# Side-chain swaps in a minibinder against a bacterial hydrolase-fold protein

The target is a bacterial AB hydrolase-1 domain-containing protein, possibly a single domain of it.

Target sequence: MDPRVTYWHLGMHMNMDITRFLVEGREDQYLRHFFRDFAYNPNAFSEDDVQFYVMQMRQPGNLRASLNHYGYIPQMAEQTKELTRNKLAVPMLAWAGRRSFGDHCFDCAKAIASSAEGGVIEQCGHWVFEENPDFIVGRLNEFWPRYS

Starting binder sequence: MKYPIVLIADFGSPVFLDDEEFELLFKGDLKSSEKVFKKKEGKMSEKRKKVAQLFVDAKKKNPNRRFIFIPVDSPFGFGSLKPIPIEKLKKLN

Predicted starting complex, target first:
Amino acid sequence: MDPRVTYWHLGMHMNMDITRFLVEGREDQYLRHFFRDFAYNPNAFSEDDVQFYVMQMRQPGNLRASLNHYGYIPQMAEQTKELTRNKLAVPMLAWAGRRSFGDHCFDCAKAIASSAEGGVIEQCGHWVFEENPDFIVGRLNEFWPRYS
Amino acid sequence: MKYPIVLIADFGSPVFLDDEEFELLFKGDLKSSEKVFKKKEGKMSEKRKKVAQLFVDAKKKNPNRRFIFIPVDSPFGFGSLKPIPIEKLKKLN
């Protein structure tokens, strides 16, 4: 797993006040860092896409809300442990980019759900819907009818 | 209608949902999804609108099946969303 996706920002973003201090006013450069470094496909985000996300992040409360998500990581880890013991019965489809979570996404789905399918998206990073949306939707269209 | 299907995918782009939008997406049926898409259409990038339309089109092919998307990890979070409580997830069973 690429530490740039999983590790360095985890600790920083969990410290909301200092992260807000560093990022406010610099949302463009900050978002571009992640859009670039977490992608396999360097053109995953158009300039219009970037400006849209910058504008959204600059709305009052949105940066704080985004960082608040990281405060729930310990809770999510605990919920995952419980689900490995008492699996969900819902059919689950799980896909991740090779250059991002790779096999870990489907491995997690198999651990928490009784019926899981999935795999790895080749030539794809963290931004699977920006990098290869047709692949994901195609897999969904194949998966859906089997559970009708 | 049986259990919803759940998609988990490697996804990190920022998405900002209010509580109503979250609940509609968690219902996962076609009408609820179309309501959210229509409400958010002017508040999405062009690439995001394309993805949302692909999901709506997929739901149209399978109108009797609910669909719920759960991202695996997001460096930017889901805006105002909290993690889905395990009790709510178990109600899908």
């Amino acid at each position: 797993m690429d530490p740039r996706v999983t590790y360095w920002h985890l600790g920083m973003h969990m410290n909301m006040d200092i992260t807000r201090f560093l990022v406010e006013g610099r949302e463009d450069q900050y978002l571009r860092h992640f859009f670039r470094d977490f992608a396999y496909n360097p053109n995953a985000f158009s300039e219009d896409d970037v400006q849209f996300y910058v504008m959204q992040m600059r709305q009052p409360g949105n940066l704080r809300a985004s960082l608040n998500h990281y405060g729930y990581i310990p809770q999510m880890a605990e919920q995952t442990k419980e689900l490995t013991r008492n699996k969900l019965a819902v059919p689950m489809l799980a896909w991740a980019g090779r250059r991002s979570f790779g096999d870990h996404c489907f491995d997690c789905a198999k651990a928490i759900a009784s019926s899981a399918e999935g795999g790895v998206i080749e030539q794809c990073g963290h931004w699977v819907f920006e990098e290869n949306p047709d692949f994901i939707v195609g897999r969904l269209n194949e998966f859906w009818p089997r559970y009708s | 209608m049986k259990y919803p299907i759940v998609l988990i995918a490697d996804f990190g782009s920022p998405v900002f949902l209010d509580d109503e939008e979250f609940e509609l997406l968690f219902k996962g049926d076609l009408k609820s999804s179309e309501k959210v898409f229509k409400k958010k259409e002017g508040k999405m990038s062009e690439k995001r609108k394309k993805v949302a339309q692909l999901f709506v089109d997929a739901k149209k092919k399978n109108p009797n099946r609910r669909f719920i998307f759960i991202p695996v990890d997001s460096p930017f979070g889901f805006g105002s969303l909290k993690p889905i409580p395990i009790e709510k997830l178990k109600k899908l069973n």

All structures and binding outcomes here are computed predictions, not laboratory measurements.

## Mutant 1: P4L and K90L

Are P4L and K90L predicted to weaken binding?

Result: No, binding looks unaffected, and the starting design remains the running best. In the binder's first strand, L4 trades proline's contact with target V90 for target P91, F143, W144 and Y147. Binder L90 rests against target N86, giving up lysine's salt bridge to target E82. The swaps may offset each other, or neither may matter much.

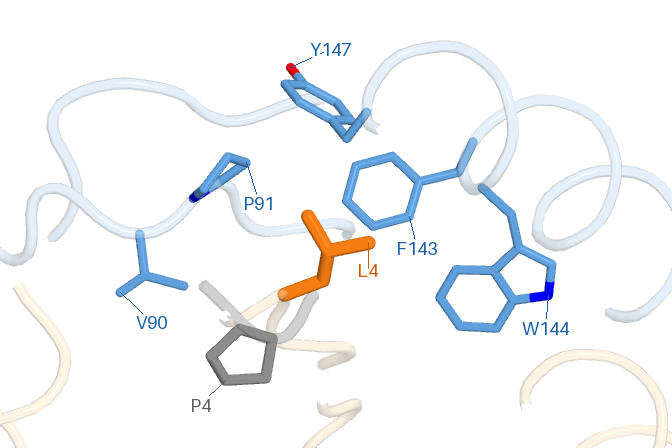
P4L, old side chain gray and new orange, with target V90, P91, F143, W144 and Y147 in blue. These views use one predicted model apiece and draw its polar contacts as dashes; some don't hold up in repeat predictions, and the text doesn't count them.

## Mutant 2: S13D, D73N and I86V

In the computational model, do these swaps tighten or loosen the complex?

Result: They loosen it. Binder D13 loses serine's hydrogen bond to target E130, which may repel another acid. Binder N73 only grazes target F101, where aspartate sits snugly. Binder V86 keeps isoleucine's neighbours but loses the backbone hydrogen bond to target Q79.

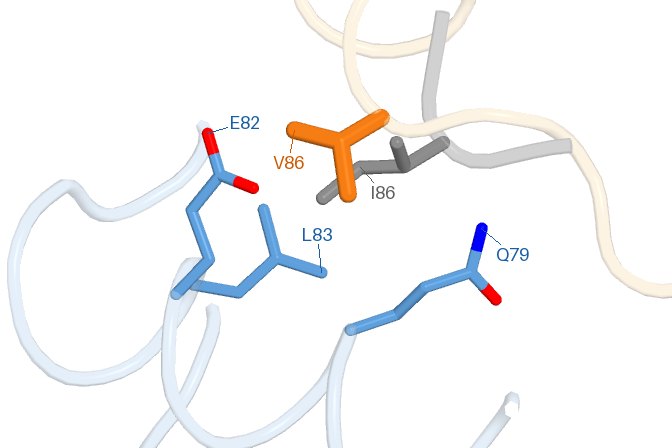
I86V with target Q79, E82 and L83.

## Mutant 3: N62M, F67R and F76L

Is this mutant expected to bind worse than the running best?

Result: Yes, far worse. In the running best, binder N62 touches target W144, while the two phenylalanines lie in hydrophobic surroundings, F67 against target L140 and W144. Arginine plausibly suits that greasy patch poorly, but the mutant cannot be placed reliably, so its contacts are unknown.

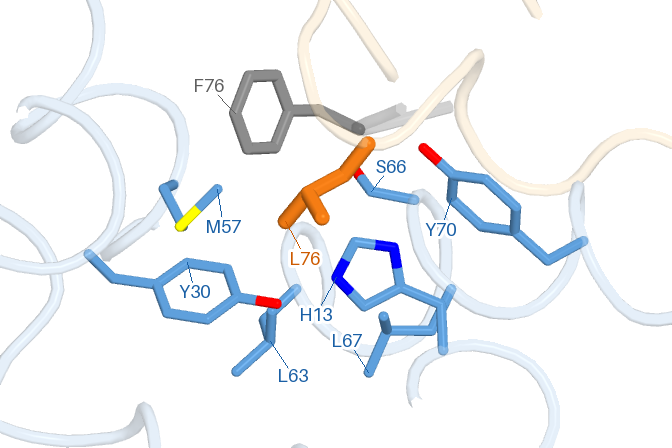
F76L with target residues including M57, S66 and Y70.

## Mutant 4: F11V and L54I

Do F11V and L54I weaken predicted binding?

Result: Yes, they do. In the binder's first helix, V11 loses the aromatic contact with target F129 and merely brushes target H126. In its fourth helix, I54 keeps target V137 and adds L140, but neighbouring binder V51 and F55 lose contacts. Either swap could be responsible.

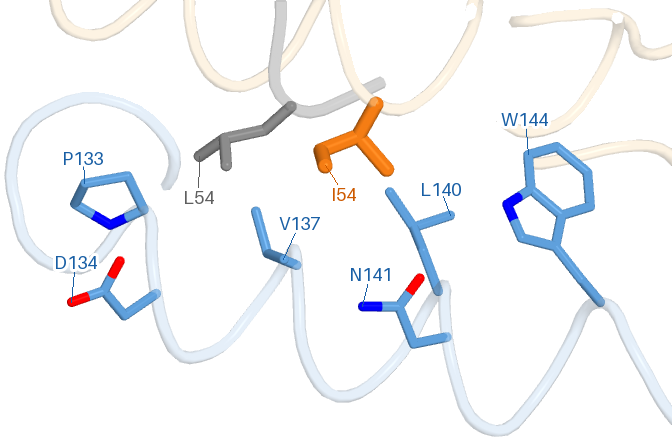
L54I with target residues including P133, V137 and L140.

## Mutant 5: K43E and K47E

Do K43E and K47E tighten or loosen the modelled complex?

Result: They loosen it greatly. Binder K47 hydrogen-bonds to the backbone of target A44 and E130; glutamate cannot donate those bonds and only skims target P133. Binder E43 gains contact with target Q56. Added negative charge near target D49 and E130 may contribute to the loss.

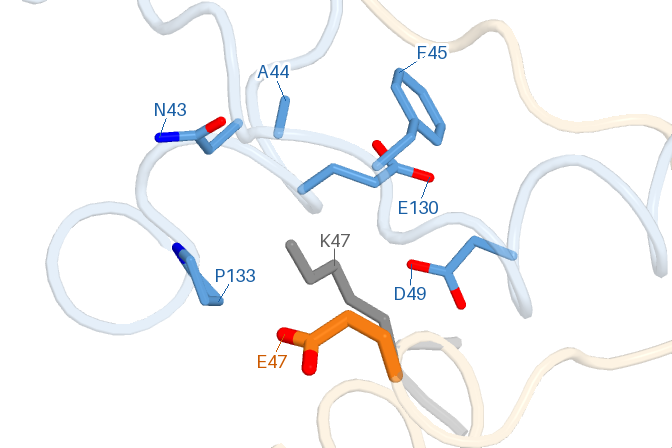
K47E with target residues including A44, D49 and E130.

## Mutant 6: I8Q, R65M and K82Y

Is predicted binding worse after these swaps than in the running best?

Result: Yes, much worse, and no trustworthy bound arrangement emerges. Beforehand, binder I8 pairs its backbone with a target strand and nestles against target M92 and A94. Binder R65 lies along target W144 and Y147, while binder K82 has no lasting partner. A polar glutamine in the paired strand is one plausible cause.

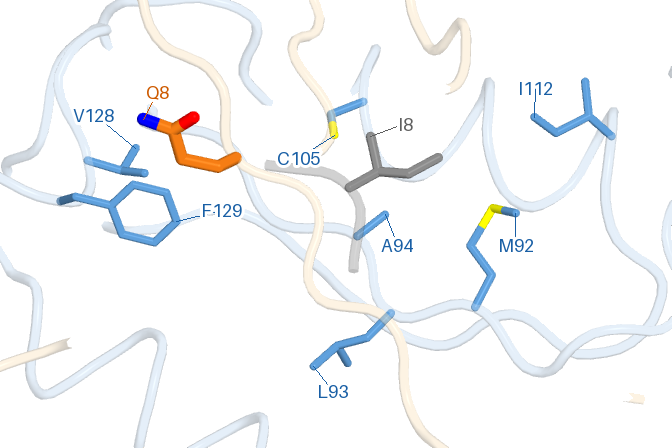
I8Q overlaid on the earlier design's pose, with target residues including M92, L93 and A94.

## Mutant 7: R48Q, N62D and R65A

Are these swaps expected to weaken binding?

Result: Yes, they are. Binder Q48 loses arginine's salt bridge to target E130 and hydrogen bond to target Y53. In a binder loop, D62 and A65 both let go of target W144, and A65 also loses target Y147. New contacts elsewhere, including a salt bridge from binder K47 to target D49, apparently fail to compensate.

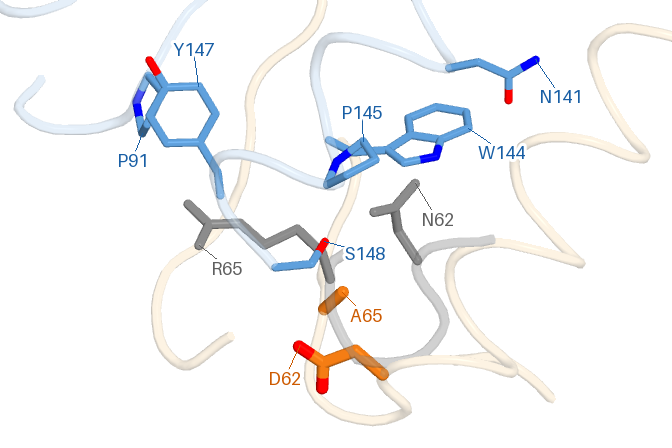
R65A and N62D with target residues including W144, Y147 and S148.

## Mutant 8: D10N and E46F

In the model, do D10N and E46F tighten or loosen the complex?

Result: They loosen it. Binder D10 sits in a loop, hydrogen-bonded to target W95, G97, S100, H126 and V128, whereas N10 holds no stable contact. Binder F46 adds only a glancing touch on target D49. Aspartate's charge may matter, although the pair does not isolate it.

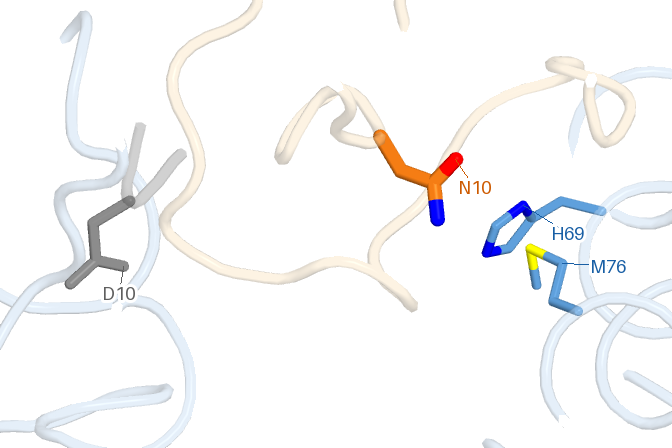
D10N, the old binder overlaid on the new pose, with target H69 and M76.

## Mutant 9: P4L, P14L and L54A

Is this mutant predicted to be a worse binder than the running best?

Result: No, it is predicted to bind far better and becomes the running best. Binder L4 again reaches target P91, F143, W144 and Y147. Binder L14 gives up proline's contacts with target F35 and Y53, and the smaller A54 still touches target V137. The binder shifts, and its D10 trades hydrogen bonds to target G97 and S100 for ones to the backbone of target V128 and F129.

Mutant 1 shows the same changes at binder L4 and D10 without benefit. This suggests that P14L or L54A contributes, perhaps by letting the binder settle differently.

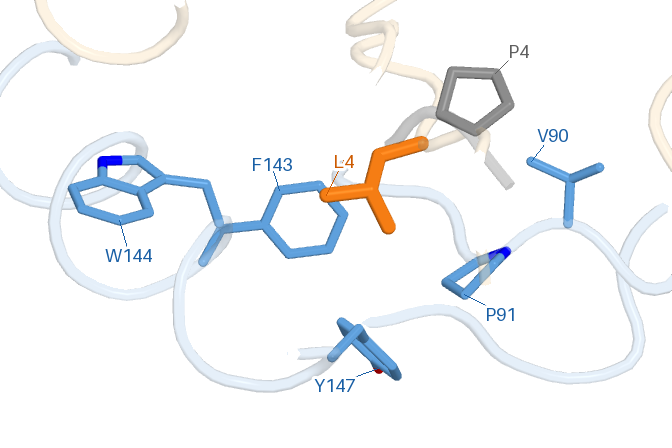
P4L with target V90, P91, F143, W144 and Y147.

## Mutant 10: A54F and I84V

Do A54F and I84V weaken computed binding?

Result: Yes, sharply. Binder F54 leaves target V137 for L140, N141 and W144, and binder D10 loses its new hydrogen bonds. Binder V84 keeps the backbone bond to target Q79, so the bulky ring is the likelier cause, perhaps by displacing the binder's fourth helix.

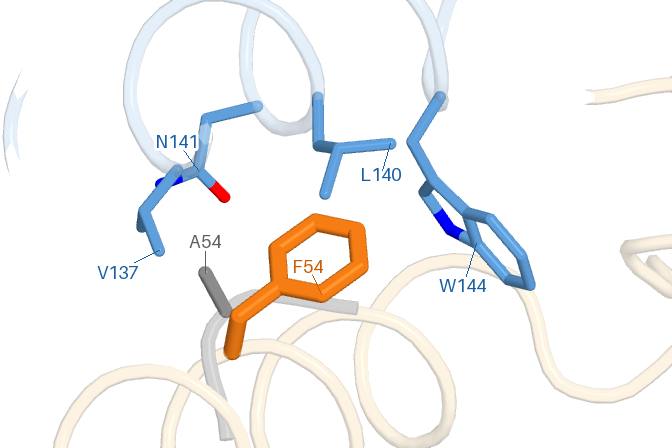
A54F with target V137, L140, N141 and W144.

## Mutant 11: L4A and K50E

Do L4A and K50E tighten or loosen the predicted complex?

Result: They tighten it, and both carry forward into the running best. Of leucine's partners, binder A4 retains only target F143. Binder E50 replaces a salt bridge to target D134 with a close approach of like charges. Binder N62 and F67 gain target S148 and F143 respectively, but the contacts do not readily explain the improvement.

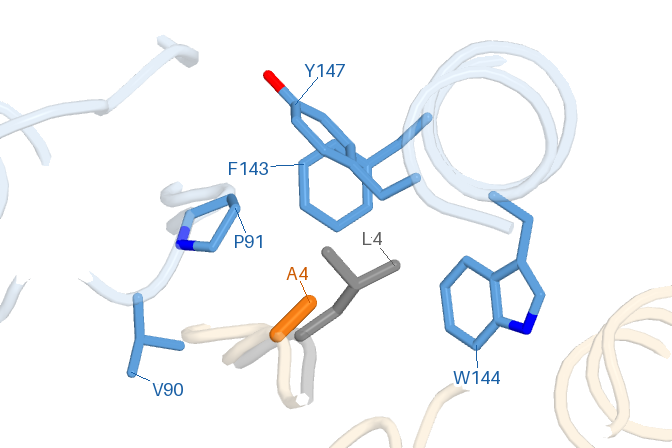
L4A with target V90, P91, F143, W144 and Y147.

## Mutant 12: L14I, S45T and F76D

Is this mutant expected to bind less well than the running best?

Result: Yes, far less well. Binder F76 now lies against target L10 and I73, and aspartate, probably ill suited to these hydrophobic partners, loses them. Binder T45 gains target F52 and Y53 but drops serine's hydrogen bond to target E130. Binder I14 loses only faint contacts.

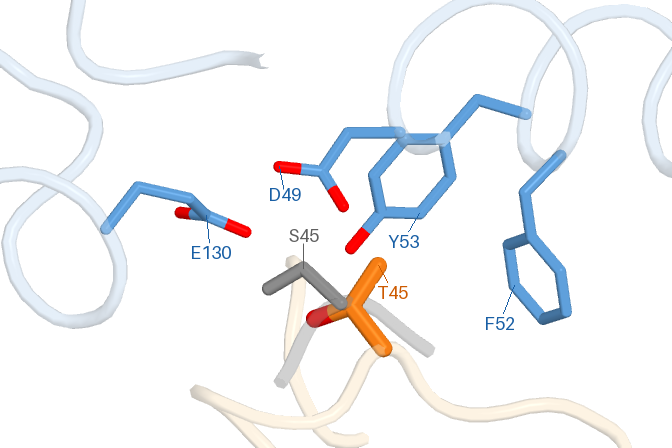
S45T with target D49, F52, Y53 and E130.

## Mutant 13: N62R and S74Y

Are N62R and S74Y predicted to weaken binding?

Result: Yes, greatly. Binder R62 keeps target W144 and trades target S148 for P145. Binder Y74 leans on target I73, a partner of binder F76, which in turn loses target L10. The backbone hydrogen bond to target T80 passes from binder F78 to F76, suggesting that tyrosine's bulk rearranges this loop.

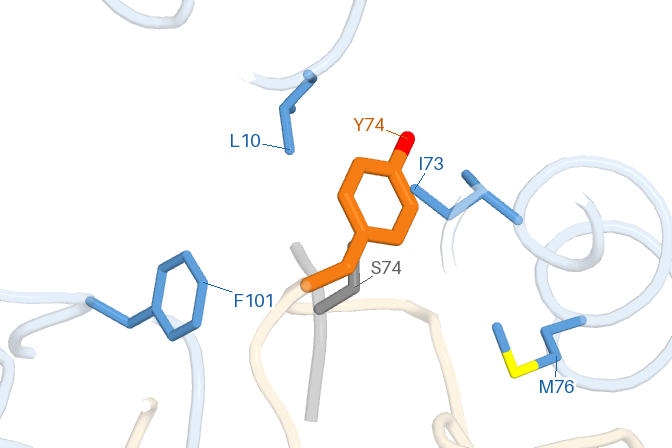
S74Y with target L10, I73, M76 and F101.

## Mutant 14: F16E and D73E

In the model, do F16E and D73E tighten or loosen the complex?

Result: They loosen it. Binder F16 lies against target Y53, whereas E16 meets target A65. Binder E73 contacts target H69 in place of aspartate's light touch on target F101. Losing the aromatic pairing may be the main cost.

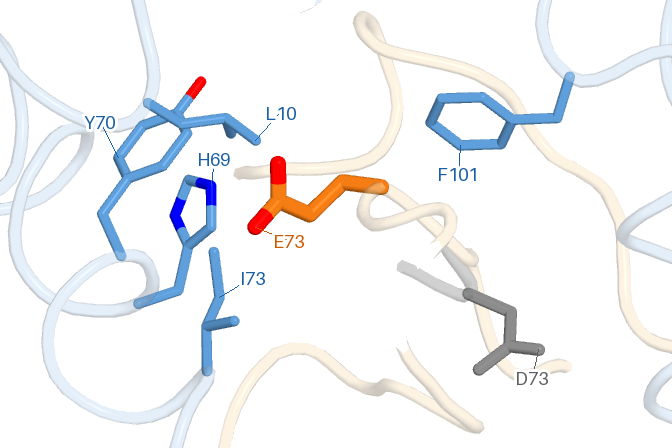
D73E, the old binder overlaid on the new pose, with target residues including H69 and F101.

## Mutant 15: A4L, F11N and L89H

Is computed binding worse after these swaps than in the running best?

Result: Yes, far worse. Binder F11 rests on target H126 and W127 and shares a backbone hydrogen bond with the histidine; N11 keeps none of this. The binder shifts, its L4 finds no lasting partner, and its H89 settles against target Q79 and L83. Since leucine is tolerated at binder position 4 earlier, suspicion falls more on F11N, without clearing L89H.

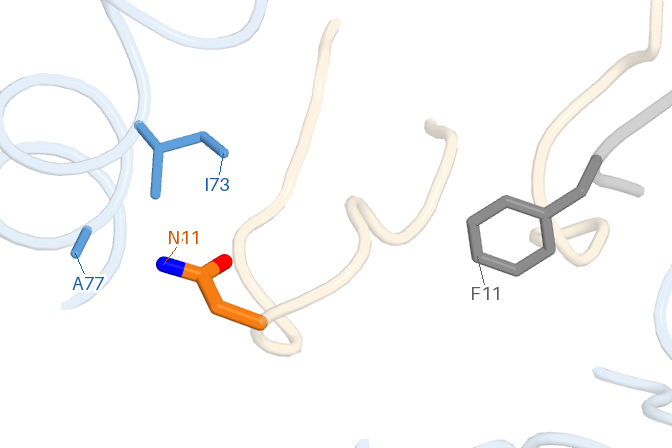
F11N, the old binder overlaid on the new pose, with target I73 and A77.

## Mutant 16: M44Q and F76I

Do M44Q and F76I tighten or loosen the modelled complex?

Result: They loosen it greatly. Binder position 44 hardly meets the target either way. Binder I76 contacts target L31 and F35 instead of L10 and I73, and binder F78 loses its backbone bond to target T80. Hydrophobicity alone may therefore be insufficient at position 76.

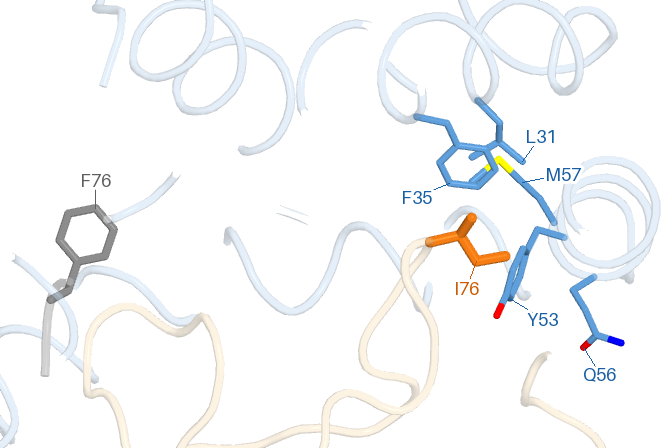
F76I, the old binder overlaid on the new pose, with target residues including L31 and F35.

## The final design: P4A, P14L, K50E and L54A

Mutant 11 is the overall best, with a confidently modelled interface and far better predicted binding than the start.

Final binder sequence: MKYAIVLIADFGSLVFLDDEEFELLFKGDLKSSEKVFKKKEGKMSEKRKEVAQAFVDAKKKNPNRRFIFIPVDSPFGFGSLKPIPIEKLKKLN

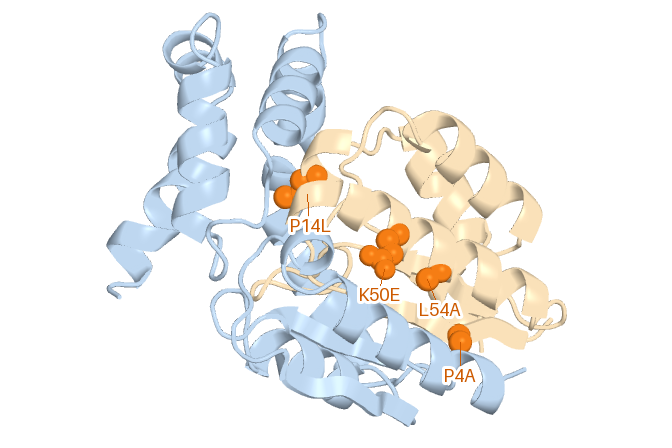
The final complex, target pale blue and binder pale orange, with side chains that differ from the start as orange spheres.

## What the predictions favor

Every mutant combines swaps, so preferences at single positions are inferences.

The predictions favor a binder strand whose I5 and L7, with adjoining A9, pair with the backbone of target P91, L93 and W95. Hydrophobic binder I8 lies against target V128, F129 and I136. Just beyond, they favor aspartate at binder position 10 for hydrogen bonds to the target backbone, and phenylalanine at 11 against target H126 and W127.

Aromatic rings also appear useful at binder position 16 against target Y53, at 67 against target F143 and W144, and at 76 against target L10 and I73. Binder S45, K47 and R48 suit acidic target E130, while binder N62 and R65 engage target W144 and Y147 respectively. The best design has alanine at binder positions 4 and 54, so more side-chain contact need not improve predicted binding; its L14 and E50 have no clear contact-based advantage.

The predictions disfavor mutants that add bulk at binder positions 54 or 74, make 8 polar, remove the charge at 10, 48 or 65, reverse it at 47, or replace these phenylalanines, even with aliphatic side chains at 11 and 76.